Client: This site on ribose 5-phosphate isomerase A from Sulfolobaceae mixes exposed hydrocarbon side chains with hydroxyl groups and charges of both signs. A binder has to cover the greasy parts without stranding the polar ones, and mine is a minibinder of 91 residues.

The target sequence is: MDPKEVVARFIVDKLKEHKLIGLGTGKTVKKLIEVLSEEGLLKEKIFVASSIDTELEISKREGIVITLYSGLRPQVYIDSFDFVTSDKIMIKGGGAALLREKMLYTFSKEKVFIGEELKLKDLKEYSVPVEVVPVGVAYVISALKERGYEAKIREGNGKIGPIISDNGNIILDVIVKRENLCDFERLVKEIPAIIESGIFCKKDYEIYLANENGRISIL

The starting binder is: MEDISDEIYDALVKISNIFYKAKPGDFEKFIEIVEKQEDEITLRIILSAAELQFRLLARKKQLGEITPEEQKTKDMFGKLIGYAKERLSEL

The predicted pose of the binder on its target:
């Protein structure tokens, strides 16, 4: 069984009454959009997307999508993650959409994350995405190094130079020890030119995990 | 931040679906509606929906997939966006 499809079909059954839905980015969300389309729900519900990629995926199926400029509060935010720890800390931003992902997560009434059980991993350290205003990138790398953090500029596969987020920014990948994750989340707010990190420490979200046997667990 | 009301939900669905089916001949009416519109929220909905259509058609053009009618529609959405922004600035 495809765990992405299992969890997507599970969550669609919970969305019957929601009118305004925030959607994240990535393969699991793309599967969710496919299931929503099969169920005829893309034309009945309104979506706010965390990325141009997701916006296009919805729009290709004539789904109804609005921008964050509306200022409307999504009733639920649904996304996946790169990793989740056993104590419910999430790492996101592999798709370079972390700023809008954290915005939609923060401002939505309900916060629901779905993923494959294999993403539950307690590692000694994690590669944490950080979104940085380009003009400040050298200063940020130096400031992080002074604090003991190794950072690398994320590069693209199909172009020379760093990838650029939908917001016009550079992504750094920073190695962070597990015990420092939530301290690092706070630290990035003290450094000018850092906009946001891919760490989610608040634990005010529901997490559904699916395995290849078709079972769903709640973390 | 504002919760979606039934009225805003209905307007978003209606306007979005109208714009997905828009043709160049529809835009005289759309511009007239924008010019007479006094409600800021409705104008922002129109602007949001028009900008999405413009971006979708711009992507089609980038990929070499745009038809001549779609190019006209893209240009007319660009014009409508301009009218909506100007009207918003007057409120």
């Amino acid at each position: 069984m495809d765990p992405k499809e299992v969890v997507a079909r599970f969550i669609v059954d919970k969305l019957k009454e929601h009118k305004l839905i925030g959607l994240g980015t990535g393969k699991t969300v793309k599967k969710l959009i496919e299931v929503l389309s099969e169920e005829g729900l893309l034309k009945e519900k309104i979506f706010v997307a965390s990325s141009i990629d997701t916006e296009l995926e919805i729009s290709k199926r004539e789904g109804i999508v609005i921008t964050l400029y509306s200022g409307l509060r999504p009733q639920v935010y649904i996304d996946s993650f790169d990793f989740v720890t056993s104590d419910k800390i999430m790492i996101k931003g592999g798709g370079a959409a972390l700023l809008r992902e954290k915005m939609l997560y923060t401002f939505s009434k309900e916060k629901v994350f779905i993923g494959e059980e294999l993403k539950l991993k307690d590692l000694k350290e994690y590669s944490v995405p950080v979104e940085v205003v380009p003009v400040g990138v050298a200063y940020v790398i130096s400031a992080l190094k002074e604090r003991g953090y190794e950072a690398k500029i994320r590069e693209g596969n199909g172009k020379i130079g760093p990838i650029i987020s939908d917001n016009g920014n550079i992504i750094l990948d920073v190695i962070v020890k597990r015990e420092n994750l939530c301290d690092f989340e706070r630290l990035v707010k003290e450094i000018p030119a850092i906009i946001e990190s891919g760490i989610f420490c608040k634990k005010d979200y529901e997490i559904y995990l699916a395995n290849e046997n078709g079972r769903i667990s709640i973390l | 931040m504002e919760d979606i009301s039934d009225e805003i939900y209905d307007a978003l669905v209606k306007i979005s679906n109208i714009f997905y089916k828009a043709k160049p001949g529809d835009f005289e009416k759309f511009i007239e509606i924008v010019e007479k519109q006094e409600d800021e929220i409705t104008l922002r909905i129109i602007l949001s929906a028009a900008e999405l259509q413009f971006r979708l058609l711009a992507r089609k053009k980038q990929l070499g997939e745009i038809t001549p009618e779609e190019q006209k529609t893209k240009d007319m959405f660009g014009k409508l966006i301009g009218y909506a922004k100007e009207r918003l600035s007057e409120l």

Consultant: Every structure here, and every gain, loss or tie in binding, is computed rather than measured. Each candidate is made from the best design so far, the baseline, and compared with it.

Client: Tell me whether the binder mutations p.Glu2Gly and p.Ser16Asp leave binding better or worse than at the start.

Consultant: Far worse, by prediction. Binder Glu2, in the opening loop, makes a backbone hydrogen bond with target Arg73, and Ser16, in helix 1, rests on target Ile64. The candidate has no reliable placement. Glycine may loosen the loop, or aspartate may put a charge against hydrocarbon.

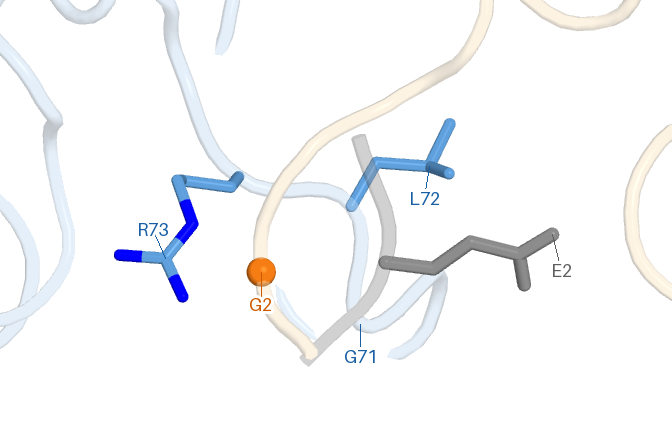
The p.Glu2Gly mutation is overlaid on the baseline pose, with the old residue gray, the new one orange and target Gly71, Leu72 and Arg73 blue. In every panel, a dashed line is a polar contact in that particular model; the text counts only contacts that most of the models share.

Client: How does p.Glu2Asp with p.Asp6Ser stack up against the baseline?

Consultant: Far behind in predicted binding. No dependable pose emerges. Binder Asp6, in helix 1, has a salt bridge to target Lys19 that serine cannot make, though shortening residue 2 may also matter.

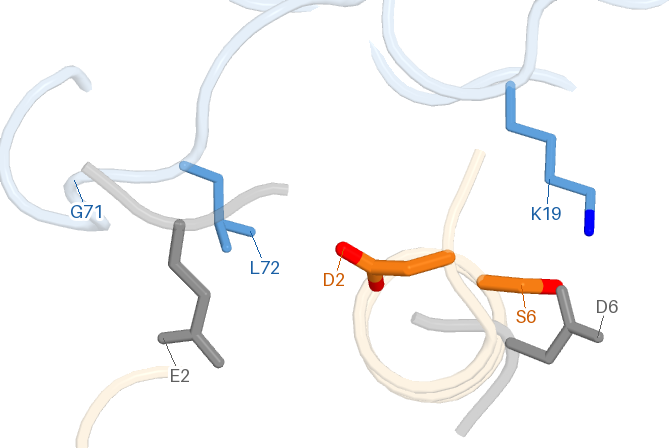
The p.Glu2Asp and p.Asp6Ser mutations are overlaid on the baseline pose near target Lys19, Gly71 and Leu72.

Client: Does p.Leu56Ile tend to improve or spoil binding?

Consultant: It is predicted to improve it greatly, and this becomes the baseline. Either side chain, on helix 3, touches target Ser59. Elsewhere, binder Asn17 gains a hydrogen bond to the backbone of target Lys43, and binder Arg59 meets target Leu56. The helices may settle differently, since the local contact alone does not explain the gain.

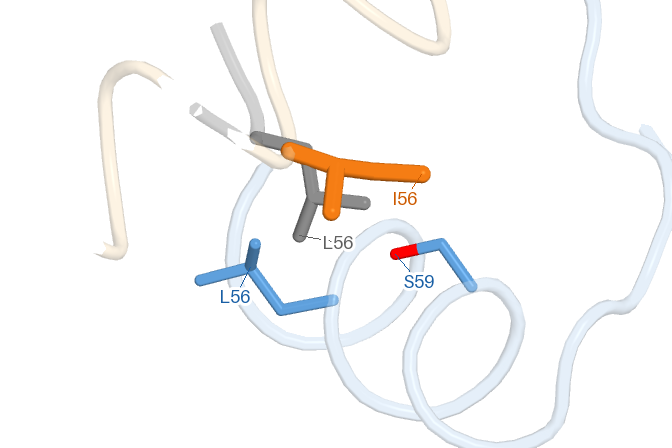
The p.Leu56Ile mutation appears beside target Leu56 and Ser59.

Client: Do p.Glu2Val, p.Asp3Glu and p.Ile56Leu together leave binding better or worse?

Consultant: Better, as modelled, and all three carry forward. Binder Val2 keeps the backbone bond to target Arg73, loses that to Gly71 and lies against Leu72. Binder Glu3 keeps the salt bridges to target Arg73 and Lys109 and now also leans on both. The restored binder Leu56 touches target Leu56 as well as Ser59.

The pose shifts, bringing binder Ile8 and Leu12 onto target Leu72, while the hydrogen bond from binder Asn17 disappears. Better coverage of that leucine may help, but no single mutation can take the credit.

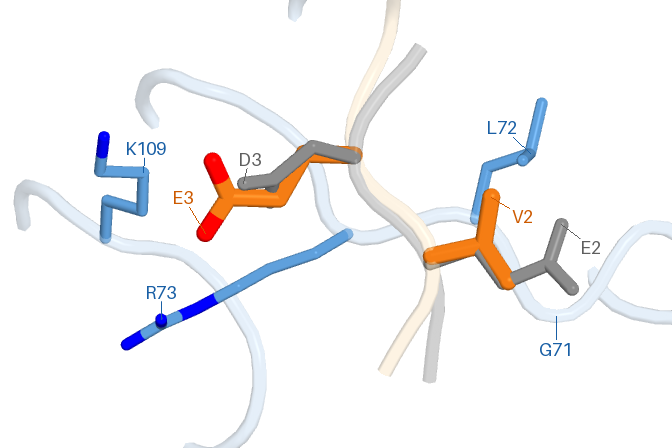
The p.Asp3Glu and p.Glu2Val mutations appear with target Gly71, Leu72, Arg73 and Lys109.

Client: Where does p.Ser48Asn with p.Lys85Phe stand against the baseline?

Consultant: Far behind on computed binding. Binder Ser48, in helix 3, nestles among target Thr67, Tyr69 and Ser70, whereas asparagine only hydrogen-bonds to Thr67. Binder Lys85, in helix 4, touches and hydrogen-bonds to target Tyr69, whereas phenylalanine finds no lasting partner. Both mutations give up that tyrosine, which may explain the drop.

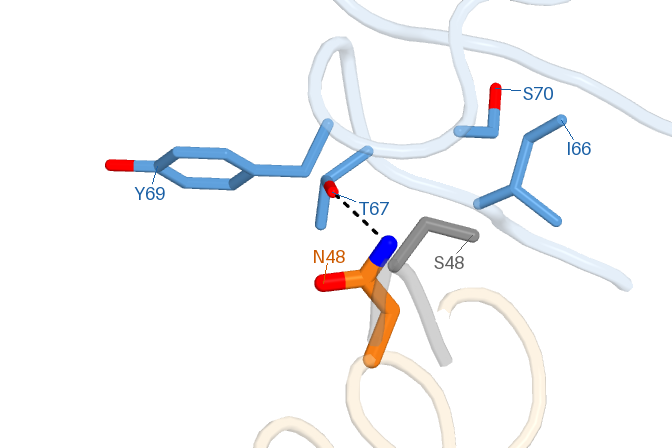
The p.Ser48Asn mutation appears with target Thr67, Tyr69 and Ser70.

Client: Is p.Ser48Leu with p.Leu52Arg likely to improve or spoil binding?

Consultant: It is expected to spoil it badly. Binder Leu52, in helix 3, normally covers target Glu55, Val65 and Thr67, but this candidate cannot be placed with confidence. Leucine may crowd the serine's niche, and arginine may bury a charge against the valine.

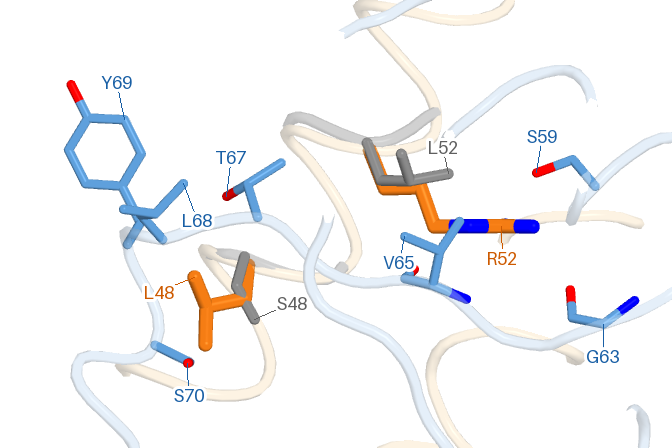
The p.Leu52Arg and p.Ser48Leu mutations are overlaid on the baseline pose near target Val65, Thr67, Tyr69 and Ser70.

Client: Tell me whether p.Ile4Trp leaves binding better or worse.

Consultant: Far worse, in the prediction. Binder Ile4, in the opening loop, fits against target Leu20 and Gln75. With tryptophan there is no trustworthy pose, suggesting that its rigid double ring is too bulky here.

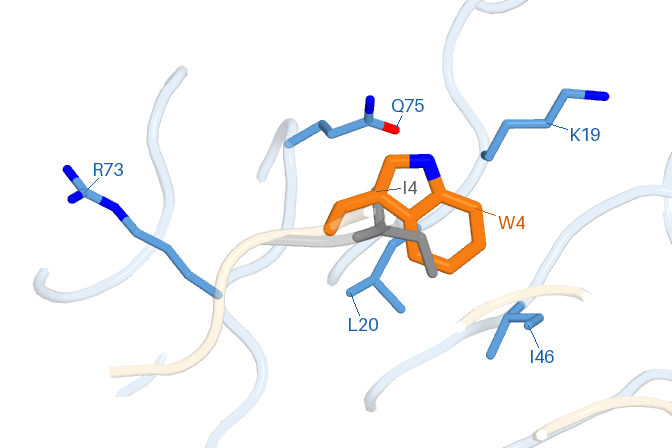
The p.Ile4Trp mutation appears with target Leu20, Ile46 and Gln75.

Client: How does the candidate with p.Val13Met, p.Glu51Leu and p.Leu52Val compare?

Consultant: It falls behind in modelled binding. In helix 1, binder Met13 keeps target Ile64 and adds Ile46. In helix 3, binder Leu51 still touches target Thr67 and Tyr69 but lacks glutamate's hydrogen bond to the threonine, and binder Val52 trades target Thr67 for Ile66. The lost bond may matter, but binder Ser48 gains hydrogen bonding to that threonine, so the cause is unclear.

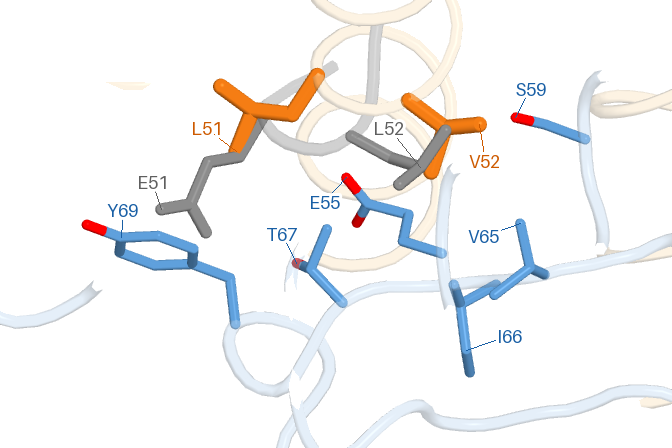
The p.Leu52Val and p.Glu51Leu mutations appear with target Glu55, Val65, Ile66, Thr67 and Tyr69.

Client: Does p.Ile4Met tend to help or harm binding?

Consultant: Seemingly neither, by prediction, so the baseline stays. Methionine keeps target Leu20 but not Gln75, and binder Glu3 loses some close contact with target Arg73 and Lys109. A flexible nonpolar chain apparently fits where tryptophan does not.

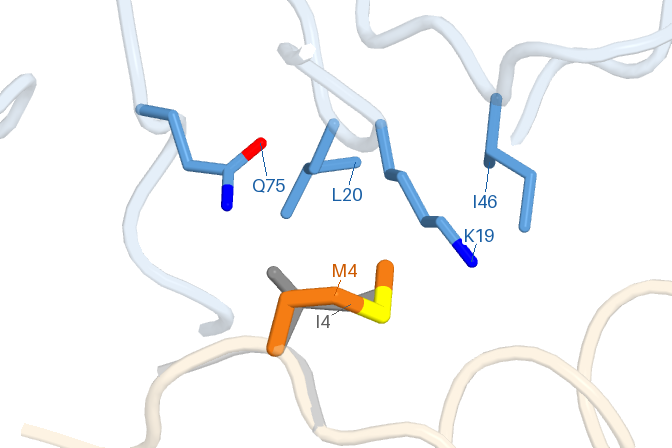
The p.Ile4Met mutation appears with target Leu20, Ile46 and Gln75.

Client: Is binding better or worse with p.Val2Ile, p.Ile4Ala and p.Glu51Ala?

Consultant: Far worse, as computed. Binder Ile2 keeps valine's contacts and adds a backbone bond to target Gly71. However, binder Ala4 leaves target Leu20 and Gln75 and only grazes Leu72, while binder Ala51 loses target Thr67 and Tyr69. The pose shifts, and the salt bridge to target Lys19 passes from binder Asp6 to Asp10. The alanines are plausibly too short, though neither is tested alone.

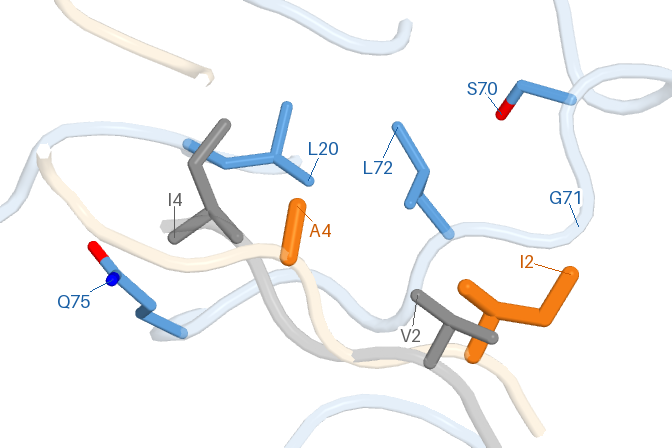
The p.Val2Ile and p.Ile4Ala mutations appear with target Leu20, Gly71, Leu72 and Gln75.

Client: How does p.Glu51Asp with p.Arg55Gln stack up?

Consultant: Roughly level in predicted binding, and the baseline holds. Binder Asp51 preserves the hydrogen bond to target Thr67 and the contact with Tyr69. In helix 3, binder Gln55 gives up arginine's salt bridges to target Glu55 and Asp166, and merely brushes Ile52 and Glu55. It also removes a positive charge near target Arg100, which may offset the loss.

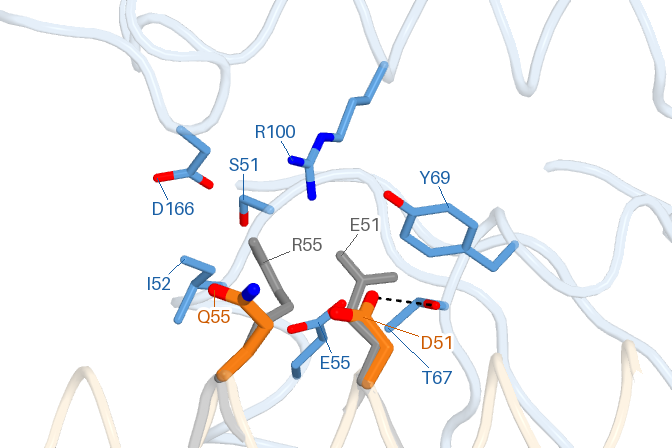
The p.Arg55Gln and p.Glu51Asp mutations appear with target Glu55, Thr67, Tyr69, Arg100 and Asp166.

Client: Does p.Glu3Arg with p.Leu56Ala improve or spoil binding?

Consultant: It is predicted to spoil it severely. The candidate has no convincing bound arrangement. Arginine replaces an acid paired with target Arg73 and Lys109, probably causing repulsion, and alanine removes most of the side chain that meets target Leu56 and Ser59.

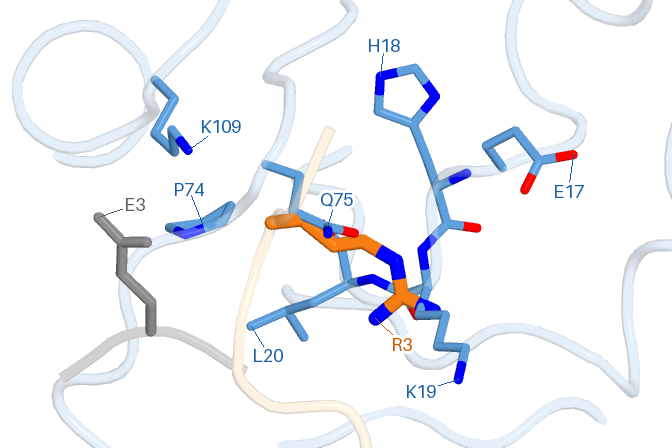
The p.Glu3Arg mutation is overlaid on the baseline pose near target Lys19, Gln75 and Lys109.

Client: Tell me whether p.Glu3Lys with p.Leu47Gln leaves binding better or worse.

Consultant: Far worse, as modelled. The placement is again uncertain with a positive charge at binder position 3, which fits the idea of repulsion. But binder Leu47, in helix 3, normally lies against target Tyr69, and making it polar could also contribute.

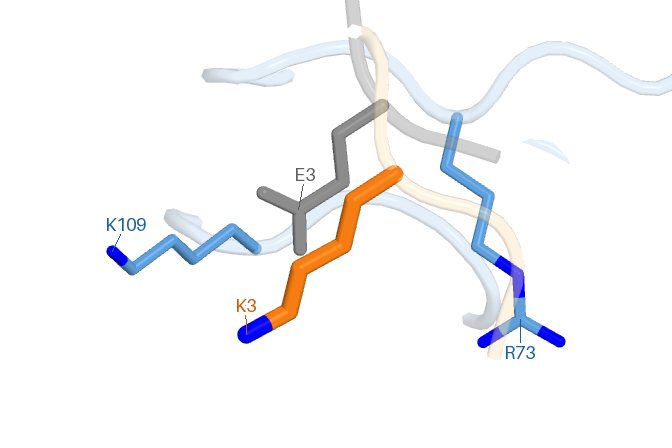
The p.Glu3Lys mutation appears with target Arg73 and Lys109.

Client: How does p.Ser48Tyr with p.Arg55Tyr fare against the baseline?

Consultant: Far behind in expected binding. No clear pose remains. A ring at binder position 48 probably overfills the space by target Thr67, Tyr69 and Ser70. Position 55 also forfeits its salt bridges, although the glutamine candidate tolerates that loss.

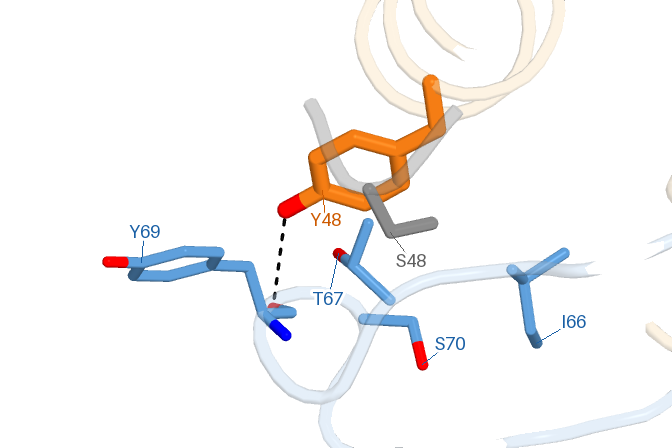
The p.Ser48Tyr mutation appears with target Thr67, Tyr69 and Ser70.

Client: Does p.Tyr20Arg with p.Glu51Asp tend to improve or spoil binding?

Consultant: It is predicted to improve it, and both mutations join the baseline. Binder Tyr20, in helix 1, has no persistent contact by this stage, whereas arginine reaches target Glu62 and hydrogen-bonds to the backbone of Gly63. Binder Asp51 keeps glutamate's contacts with target Thr67 and Tyr69. The new contacts point toward arginine, but its effect is not isolated.

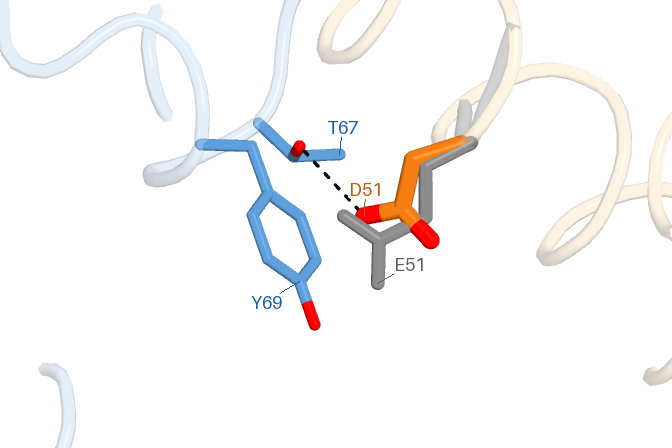
The p.Glu51Asp mutation appears with target Thr67 and Tyr69.

Client: Does p.Ile8Lys leave binding better or worse?

Consultant: Far worse, by prediction. Binder Ile8, in helix 1, covers target Leu72, and the lysine candidate has no credible pose. The likely cost is a charged group in a hydrophobic contact.

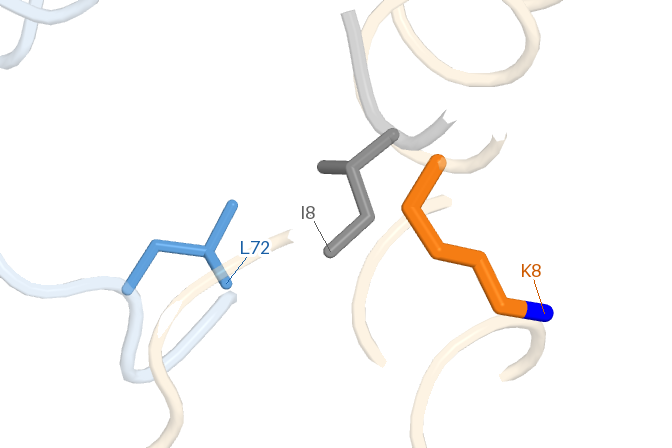
The p.Ile8Lys mutation appears beside target Leu72.

Client: Which design ranks highest overall?

Consultant: The one that differs from the start by p.Glu2Val, p.Asp3Glu, p.Tyr20Arg and p.Glu51Asp. Its predicted binding is far better than the start's, and its interface is modelled with confidence.

Its sequence is: MVEISDEIYDALVKISNIFRKAKPGDFEKFIEIVEKQEDEITLRIILSAADLQFRLLARKKQLGEITPEEQKTKDMFGKLIGYAKERLSEL

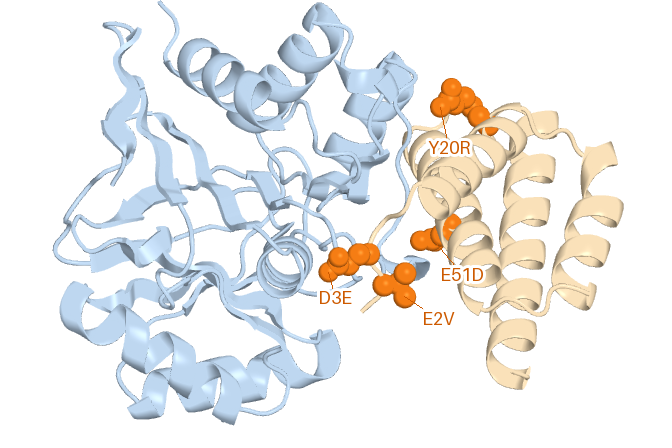
The whole final complex shows the target in pale blue and the binder in pale orange, with side chains that differ from the start as orange spheres.

Client: What does this target want from a binder?

Consultant: In the opening loop and helix 1, the predictions favor moderately sized nonpolar side chains. Binder Val2 and Ile8 cover target Leu72, and isoleucine or methionine at position 4 meets target Leu20. Binder Tyr9, Leu12 and Val13 spread over target Ile46, Ile64 and Ile66. An acid at position 3 faces target Lys109, and binder Arg20 reaches target Glu62 and Gly63.

On helix 3, they favor a small serine at 48, either acid at 51 to hydrogen-bond with target Thr67, leucines at 47 and 52, and leucine or isoleucine at 56. Binder Lys85 adds a hydrogen bond to target Tyr69, and binder Arg59 pairs with target Asp53, while the salt bridges at position 55 appear dispensable.

The predictions most directly disfavor tryptophan at binder position 4 and lysine at 8. On the less certain evidence of combined mutations, they also argue against positive charge at 3, larger residues at 48, charges at 16 or 52, and alanine at 4, 51 or 56.